# Design review: a minibinder against a mosquito serine/threonine kinase

The target is annotated as a serine/threonine kinase from Culicidae, and its sequence may cover only one domain: MKFFIVALALVALVAAQEEDGDKYTTRYDNIDLDEILKSDRLFKNYYNCLVDEGRCTAEGSYLKRILPDALETNCAKCSDKQRDDGVRAIKYMADNRAEEWKVLKARFDPENKYVEKYLADAEKEGIKL

The starting design is a helical minibinder of 63 residues: MSAEEAYQERVLREIFYDPYDLQMLRRYEPEDAEEAVAEELRKHGIPPPDSAVIRRLLARLAA

Predicted structure:
Amino acid sequence: MKFFIVALALVALVAAQEEDGDKYTTRYDNIDLDEILKSDRLFKNYYNCLVDEGRCTAEGSYLKRILPDALETNCAKCSDKQRDDGVRAIKYMADNRAEEWKVLKARFDPENKYVEKYLADAEKEGIKL
Amino acid sequence: MSAEEAYQERVLREIFYDPYDLQMLRRYEPEDAEEAVAEELRKHGIPPPDSAVIRRLLARLAA
């Protein structure tokens, strides 16, 4: 089973009526993760949103809002795209944005609970938690 | 549009001339986009107008 720390860009914001009870909205699944990761300015915008140091896009606000649930549930409410993009984003950050990755881990997983819970799955994907 | 709004819009177009910054105004949550506009006006010594005016300025800027 793939380990998912819900990626910054994946779990997108609600436009419709909300998160439905069983799944996160896919309204923002058309957001291009690669665009975000390749742009330092856009990546930092999303990062600053997540750490409360900057303004949030609608998608960024939603991502920030659902991240605790996604971490707790191993992305149980994620679409396949959301889960896949989550893995890709975490791998990218671990490899290329180590300082920001460290801050995000400290903020959303301060006790290393999710790191410990998902370590084996992350190693299968080549991800450094 | 009042003369003050026209001046405010002109200042904002100079600030948000970069296509990236303009794009972000379109992507932000409405409250955050309005605050981004208000903050830039404050930085330029212009008291931000009320929300209805800011929404009009934002709509013209992002159009």

The site has two neighboring parts. One is mostly helical, with the hydrophobic side chains of target Ile31, Ile36, Leu42 and Tyr46 set among the polar Glu35, Ser39, Arg41 and Asn45. The other is a target loop carrying Arg55, Cys56 and Thr57, which leads into a helix at Ala58 and Ser61.

Every structure and outcome here reflects how a prediction model sees the interface, and none comes from a laboratory measurement. Each variant is made from the best design so far, called the parent sequence, and is compared with it.

## The binder's second helix

The first variant changes tyrosine 20 to glutamine and methionine 24 to glutamate. By the model, it is less likely to bind than the starting design. Neither sequence is placed on the target with confidence, so there are no reliable contacts to explain the difference. Giving up hydrophobic surface on this helix may play a part. The starting design remains the parent sequence.

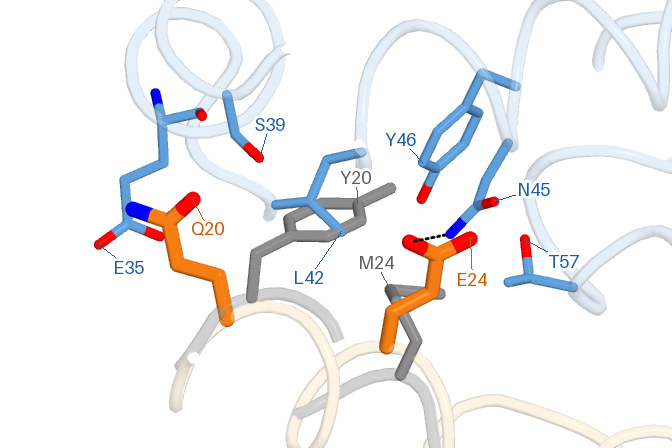
Tyrosine 20 to glutamine and methionine 24 to glutamate near target Ser39, Leu42 and Tyr46, with the old binder laid onto the new pose, old side chains in gray, new ones in orange and target residues in blue. The close-ups each come from a single predicted structure, whose polar contacts are dashed; some don't hold up in repeat predictions, and the text doesn't count them.

Changing tyrosine 20 to aspartate and glutamine 23 to phenylalanine makes binding more likely in the model's view. The binder now takes up a defined position. Its Asp20 hydrogen-bonds to target Ser39 and lies against Arg41 and Leu42, while its Phe23 rests on target Glu35, Leu42 and Tyr46.

A short acidic side chain plausibly suits the serine hydroxyl and nearby arginine, and an aromatic ring can cover the hydrophobic patch. Neither replacement can be credited alone, and both are carried forward.

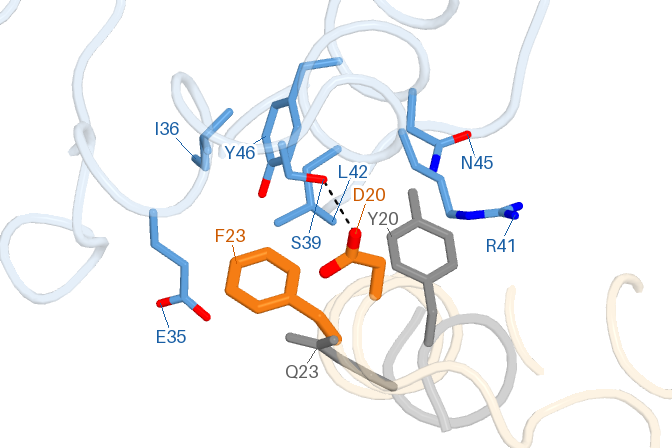
Tyrosine 20 to aspartate and glutamine 23 to phenylalanine, with target Glu35, Ser39, Arg41, Leu42 and Tyr46.

## Along the target loop

The next variant takes arginine 27 to leucine and glutamate 39 to serine, and the model finds it far less likely to bind. In the parent sequence, binder Arg27 sits against target Thr57 and shares a backbone hydrogen bond with Ala58. Binder Glu39, on the third helix, forms a salt bridge with target Arg55. The variant has no dependable placement. Serine cannot supply that salt bridge, which is one possible cause, but the replacement at 27 may also contribute. Both are dropped.

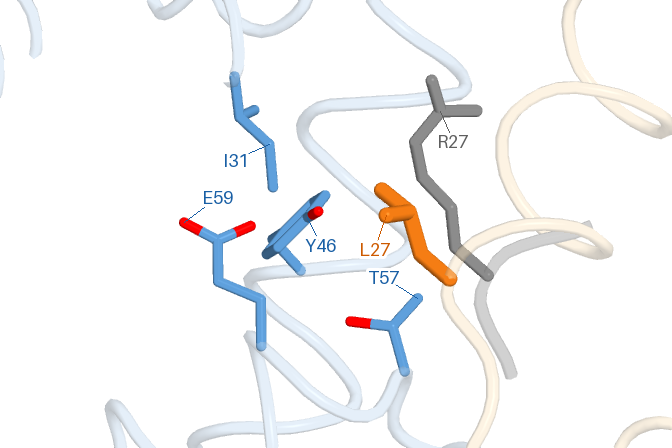
Arginine 27 to leucine, with target Ile31, Tyr46, Thr57 and Glu59.

With tyrosine 7 changed to phenylalanine and glutamate 29 to proline, the predicted chance of binding is about the same. Position 7, on the first helix, makes no lasting target contact with either side chain. In the binder loop between the second and third helices, Glu29 touches target Ala58, and Pro29 touches both Thr57 and Ala58. The loop appears to accommodate a rigid proline in this parent sequence, but neither replacement is kept.

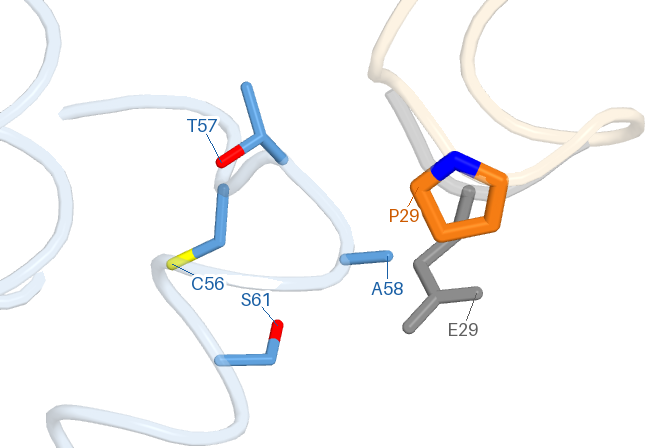
Glutamate 29 to proline, with target Cys56, Thr57, Ala58 and Ser61.

## The hydrophobic patch and the target's arginines

A variant changing aspartate 18 to glutamate and phenylalanine 23 to isoleucine is much less likely to bind, by the model. Before the change, binder Asp18 reaches from a loop to form a salt bridge with target Arg41, and binder Phe23 covers target Glu35, Leu42 and Tyr46. Afterward, the binder's position is uncertain. Isoleucine is hydrophobic but lacks the ring's reach and flat face, and the longer acid may fit Arg41 less well. Either could be responsible, and the parent sequence stands.

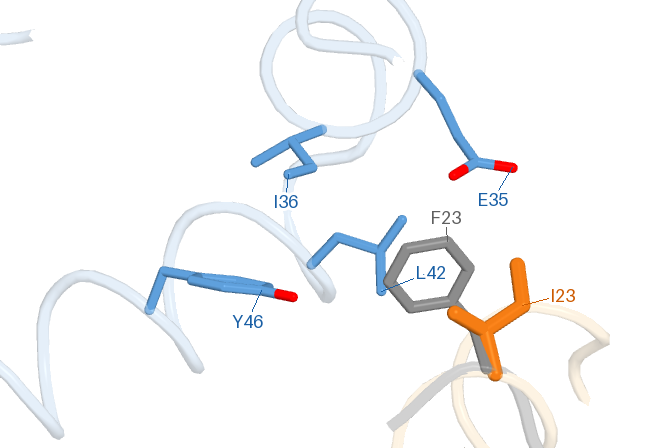
Phenylalanine 23 to isoleucine, with target Glu35, Ile36, Leu42 and Tyr46.

Taking the binder's aspartate 21 to glutamate and its glutamate 35 to tyrosine lowers the modelled likelihood of binding. Position 21 keeps its salt bridge with target Arg41. On the third helix, Tyr35 lies against target Arg55, which the glutamate only grazes, but binder Glu39 loses its salt bridge to that arginine. The added packing may be a poor trade for the charge pairing. The variant is set aside.

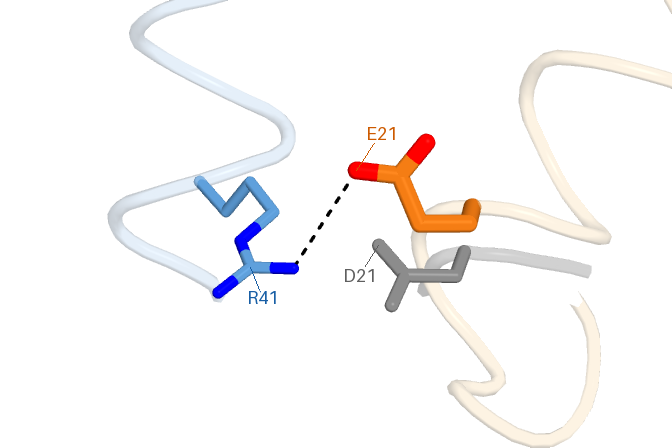
Aspartate 21 to glutamate, with target Arg41.

Also on the third helix, aspartate 32 goes to tyrosine and glutamate 39 to aspartate. The model rates this variant more likely to bind. Where Asp32 only brushes target Arg55 and Cys56, Tyr32 settles against both, and the shorter Asp39 preserves the salt bridge to Arg55.

Elsewhere, binder Glu35 gains its own salt bridge to Arg55, and binder Glu29 gains a backbone hydrogen bond with Cys56, though binder Asp20 slips off target Arg41. Together, the replacements seem to give Arg55 an aromatic neighbor while keeping acids within reach of its charge. Both enter the parent sequence.

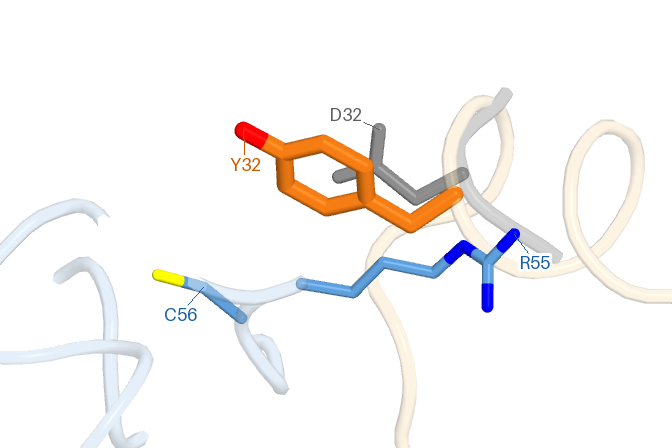
Aspartate 32 to tyrosine, with target Arg55 and Cys56.

A single replacement on the second helix, methionine 24 to leucine, raises the predicted likelihood of binding. Met24 touches target Leu42, Asn45, Tyr46 and Thr57, whereas Leu24 keeps to Leu42 and Asn45. Around it, binder Asp20 and Asp21 come to rest against target Arg41, and binder Tyr28 gains a hydrogen bond to Asn45, while binder Phe23 loses a contact with target Ile36. Leucine is shorter and less flexible than methionine, and may let the helix seat better despite its smaller footprint. It is carried forward.

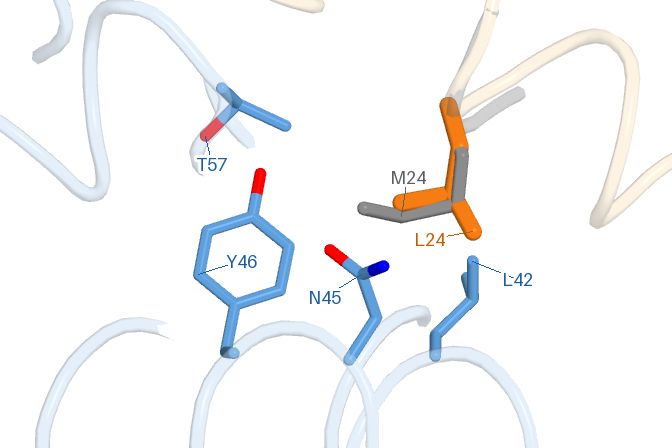
Methionine 24 to leucine, with target Leu42, Asn45, Tyr46 and Thr57.

## The binder's first helix and central loop

When alanine 3 is changed to proline, the model sees binding as about equally likely. Neither residue has a persistent contact with the target. Proline is often tolerated in the opening turn of a helix, which may be why it matters little here. The parent sequence keeps Ala3.

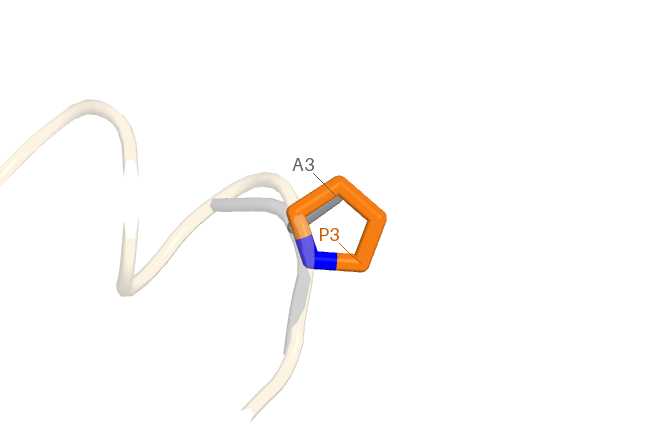
Alanine 3 to proline, with no target residue close enough to be drawn.

Changing aspartate 21 to tryptophan and glutamate 29 to histidine leaves the design far less likely to bind, according to the model. Trp21 still lies against target Arg41 but cannot form the aspartate's salt bridge. His29 retains the contact with target Ala58 and the hydrogen bond to Ser61, and also leans on that serine, but the backbone bond to Cys56 is gone. Binder Phe23 regains target Ile36. The lost polar interactions probably outweigh the added packing, although their shares cannot be separated. Neither replacement is kept.

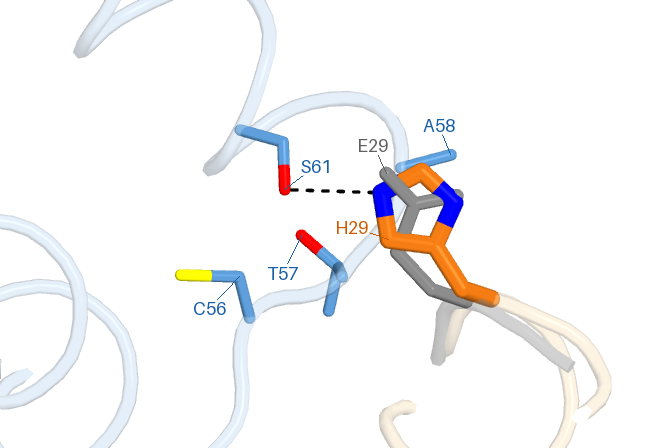
Glutamate 29 to histidine, with target Cys56, Thr57, Ala58 and Ser61.

Within the central loop, tyrosine 28 goes to alanine and glutamate 29 to glutamine, and the computed likelihood of binding falls sharply. Tyr28 hydrogen-bonds to target Asn45 and spreads across Arg55, Cys56 and Thr57, while Ala28 scarcely reaches Thr57. Gln29 holds on to target Ala58 and Ser61 but loses the backbone bond to Cys56.

Binder Asp20 and Asp21 also lose their packing against target Arg41, and binder Tyr32 leaves Cys56, although binder Phe23 picks up target Ile31 and Ile36. This suggests that the loop helps position the helices on either side. The parent sequence is retained.

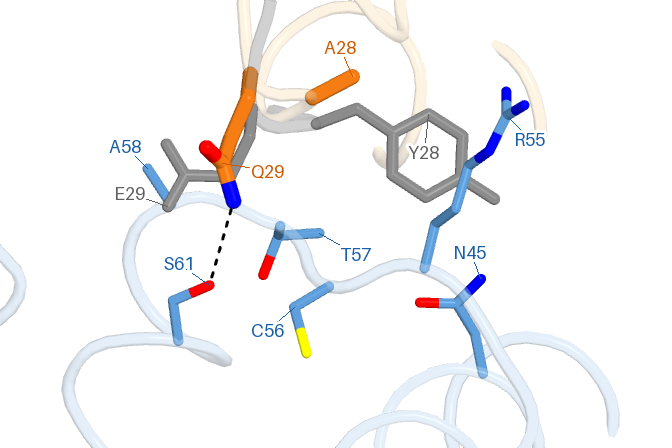
Tyrosine 28 to alanine and glutamate 29 to glutamine, with target Asn45, Arg55, Cys56, Thr57, Ala58 and Ser61.

On its own, changing glutamate 29 to leucine makes binding far less likely in the prediction. Glu29 bonds to the backbone of target Cys56, touches Ala58 and hydrogen-bonds to Ser61. With leucine, the model cannot settle on a placement, and the variant is discarded.

Leucine's side chain offers Ser61 no hydrogen bond, but that is at most a partial explanation. The histidine and glutamine variants keep this bond and still fare badly, each alongside another replacement. Proline is tolerated in an earlier parent sequence, perhaps because the hydrogen bonds at this position have not yet formed there.

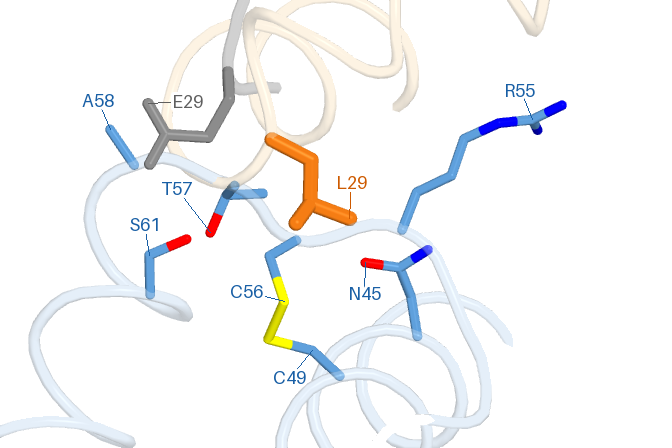
Glutamate 29 to leucine, with the variant laid onto the earlier design's pose beside target Cys56, Thr57, Ala58 and Ser61.

The next variant changes tyrosine 28 to glutamate and alanine 36 to tyrosine. The model judges it much less likely to bind. In the parent sequence, binder Tyr28 spans target Asn45 and the Arg55 loop, and binder Ala36, on the third helix, sits against Arg55. No reliable arrangement emerges for the variant. Glutamate puts a charge where a ring was, and tyrosine may crowd a space that suits alanine, but neither effect is isolated. Both replacements are dropped.

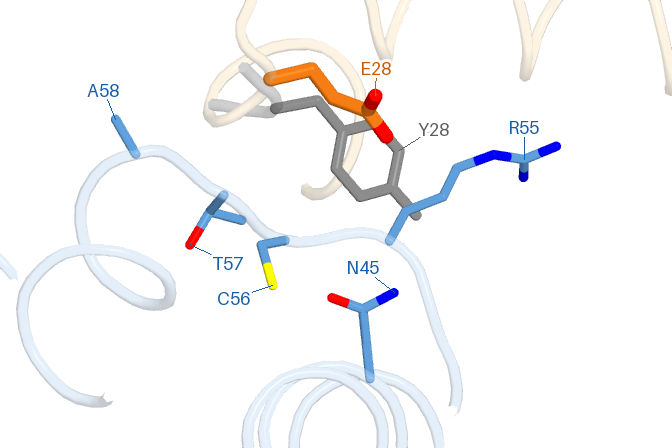
Tyrosine 28 to glutamate, with the variant laid onto the earlier design's pose beside target Asn45, Arg55, Cys56 and Thr57.

## Outside the contact surface

Changing lysine 43 to glutamate and leucine 61 to valine gives a design that is more likely to bind, by the model. These binder positions, on the third and fourth helices, make no sustained target contact before or after. At the interface, binder Asp18 loses its salt bridge with target Arg41, and binder Asp21 loses its packing there while keeping its own salt bridge. The contacts do not explain the improvement. Both replacements join the parent sequence.

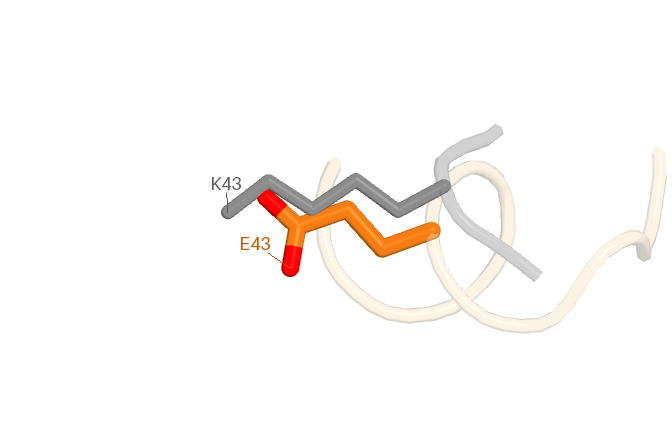
Lysine 43 to glutamate, with no target residue close enough to be drawn.

## The binder's aromatic contacts

With phenylalanine 23 changed to leucine and arginine 27 to leucine, predicted binding becomes far less likely. Phe23 touches target Glu35 and Leu42, but Leu23 reaches only Leu42. Leu27 preserves the arginine's contact with target Thr57 and its backbone bond with Ala58. Binder Asp18 and Asp21 recover their lost interactions with target Arg41, without rescuing the variant. The missing ring is a plausible cause, though removing the charge at 27 may matter too. The parent sequence is unchanged.

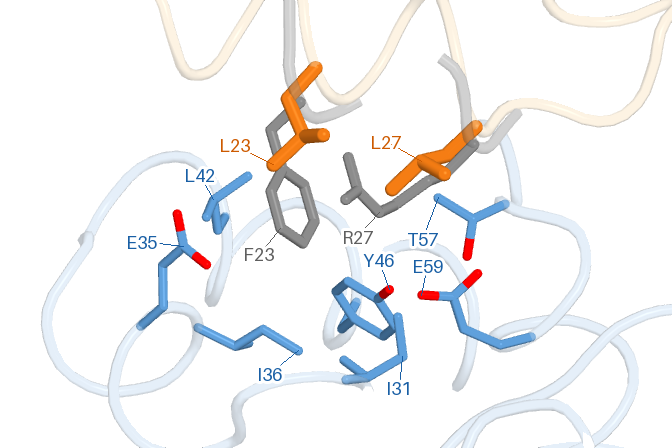
Phenylalanine 23 to leucine and arginine 27 to leucine, with target Ile31, Glu35, Leu42, Tyr46 and Thr57.

Another variant takes phenylalanine 23 to isoleucine and aspartate 39 to asparagine, and the model gives it a much lower chance of binding. Ile23 keeps target Leu42 but loses target Glu35. Asn39, similar in shape to aspartate but uncharged, has only a glancing contact with target Arg55 in place of the salt bridge. A new salt bridge from binder Arg27 to target Glu35 does not compensate. The loss could come from the ring, the charge or both, and neither replacement is adopted.

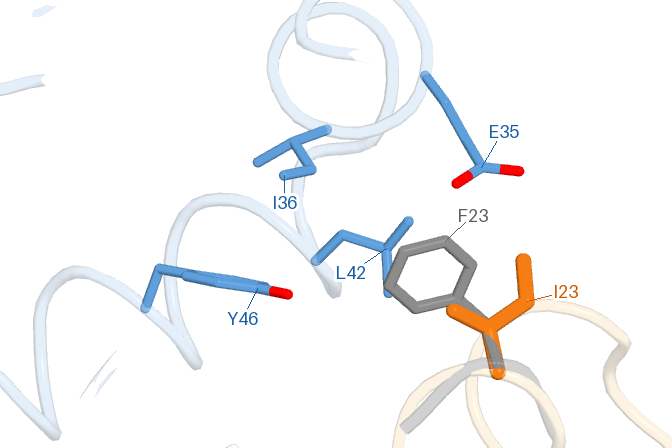
Phenylalanine 23 to isoleucine, beside target Glu35, Ile36, Leu42 and Tyr46.

Changing glutamate 29 to methionine and tyrosine 32 to glutamine greatly reduces the modelled likelihood of binding. In the parent sequence, binder Glu29 engages target Cys56, Ala58 and Ser61, while binder Tyr32 covers Arg55 and Cys56. The variant cannot be placed with any certainty. Removing a carboxylate and a ring together may loosen the hold on this stretch of the target. The parent sequence stays as it is.

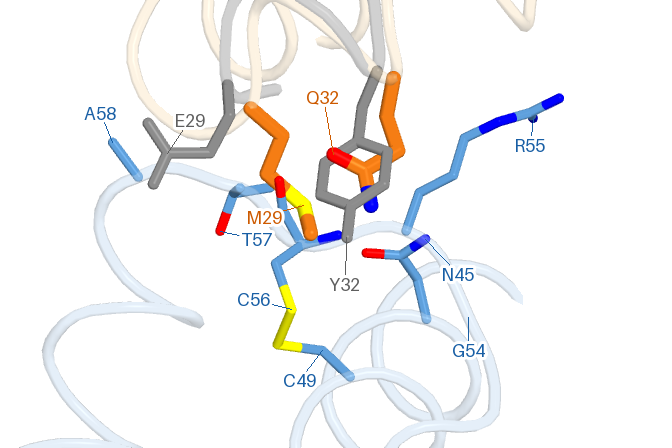
Glutamate 29 to methionine and tyrosine 32 to glutamine, with the variant laid onto the earlier design's pose beside target Arg55, Cys56, Thr57 and Ala58.

## The whole interface

The best design overall is the variant that introduces Glu43 and Val61, and it also carries Asp20, Phe23, Leu24, Tyr32 and Asp39. By the model, it is far more likely to bind than the starting design, and its interface is predicted with confidence.

Its sequence is: MSAEEAYQERVLREIFYDPDDLFLLRRYEPEYAEEAVADELREHGIPPPDSAVIRRLLARVAA

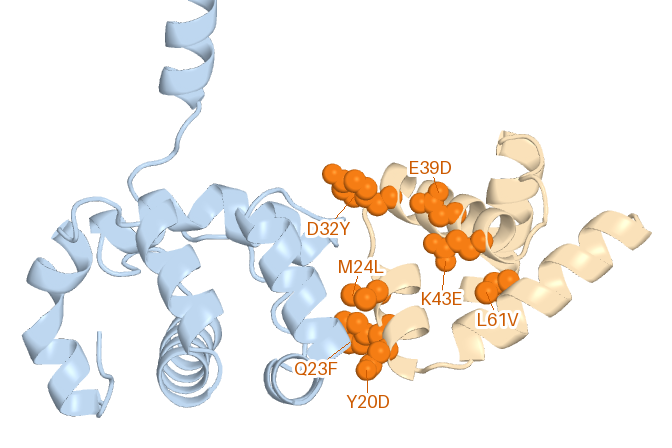
The whole final complex, with the target in pale blue, the binder in pale orange and the side chains that differ from the start as orange spheres.

On the helical part of the target, the predictions favor short acids next to a hydrophobic pair. Binder Asp20 hydrogen-bonds to target Ser39, and binder Asp21 pairs with target Arg41. An aromatic ring at binder position 23 and a leucine at 24 cover target Leu42. Leucine in place of methionine is the only gain traced to a single replacement.

Along the target loop, they favor tyrosines at binder positions 28 and 32, acids at 35 and 39 facing target Arg55, and a small residue at 36. Binder Arg27 and Glu29 add backbone hydrogen bonds to target Ala58 and Cys56, respectively, and Glu29 also bonds to target Ser61.

Once this interface is in place, the predictions argue most directly against leucine at binder position 29. With less certainty, because the replacements come in pairs, they also disfavor aliphatic side chains at 23 or 27, removing either of those tyrosines, adding bulk at 36, and giving up the negative charge at 21, 35 or 39.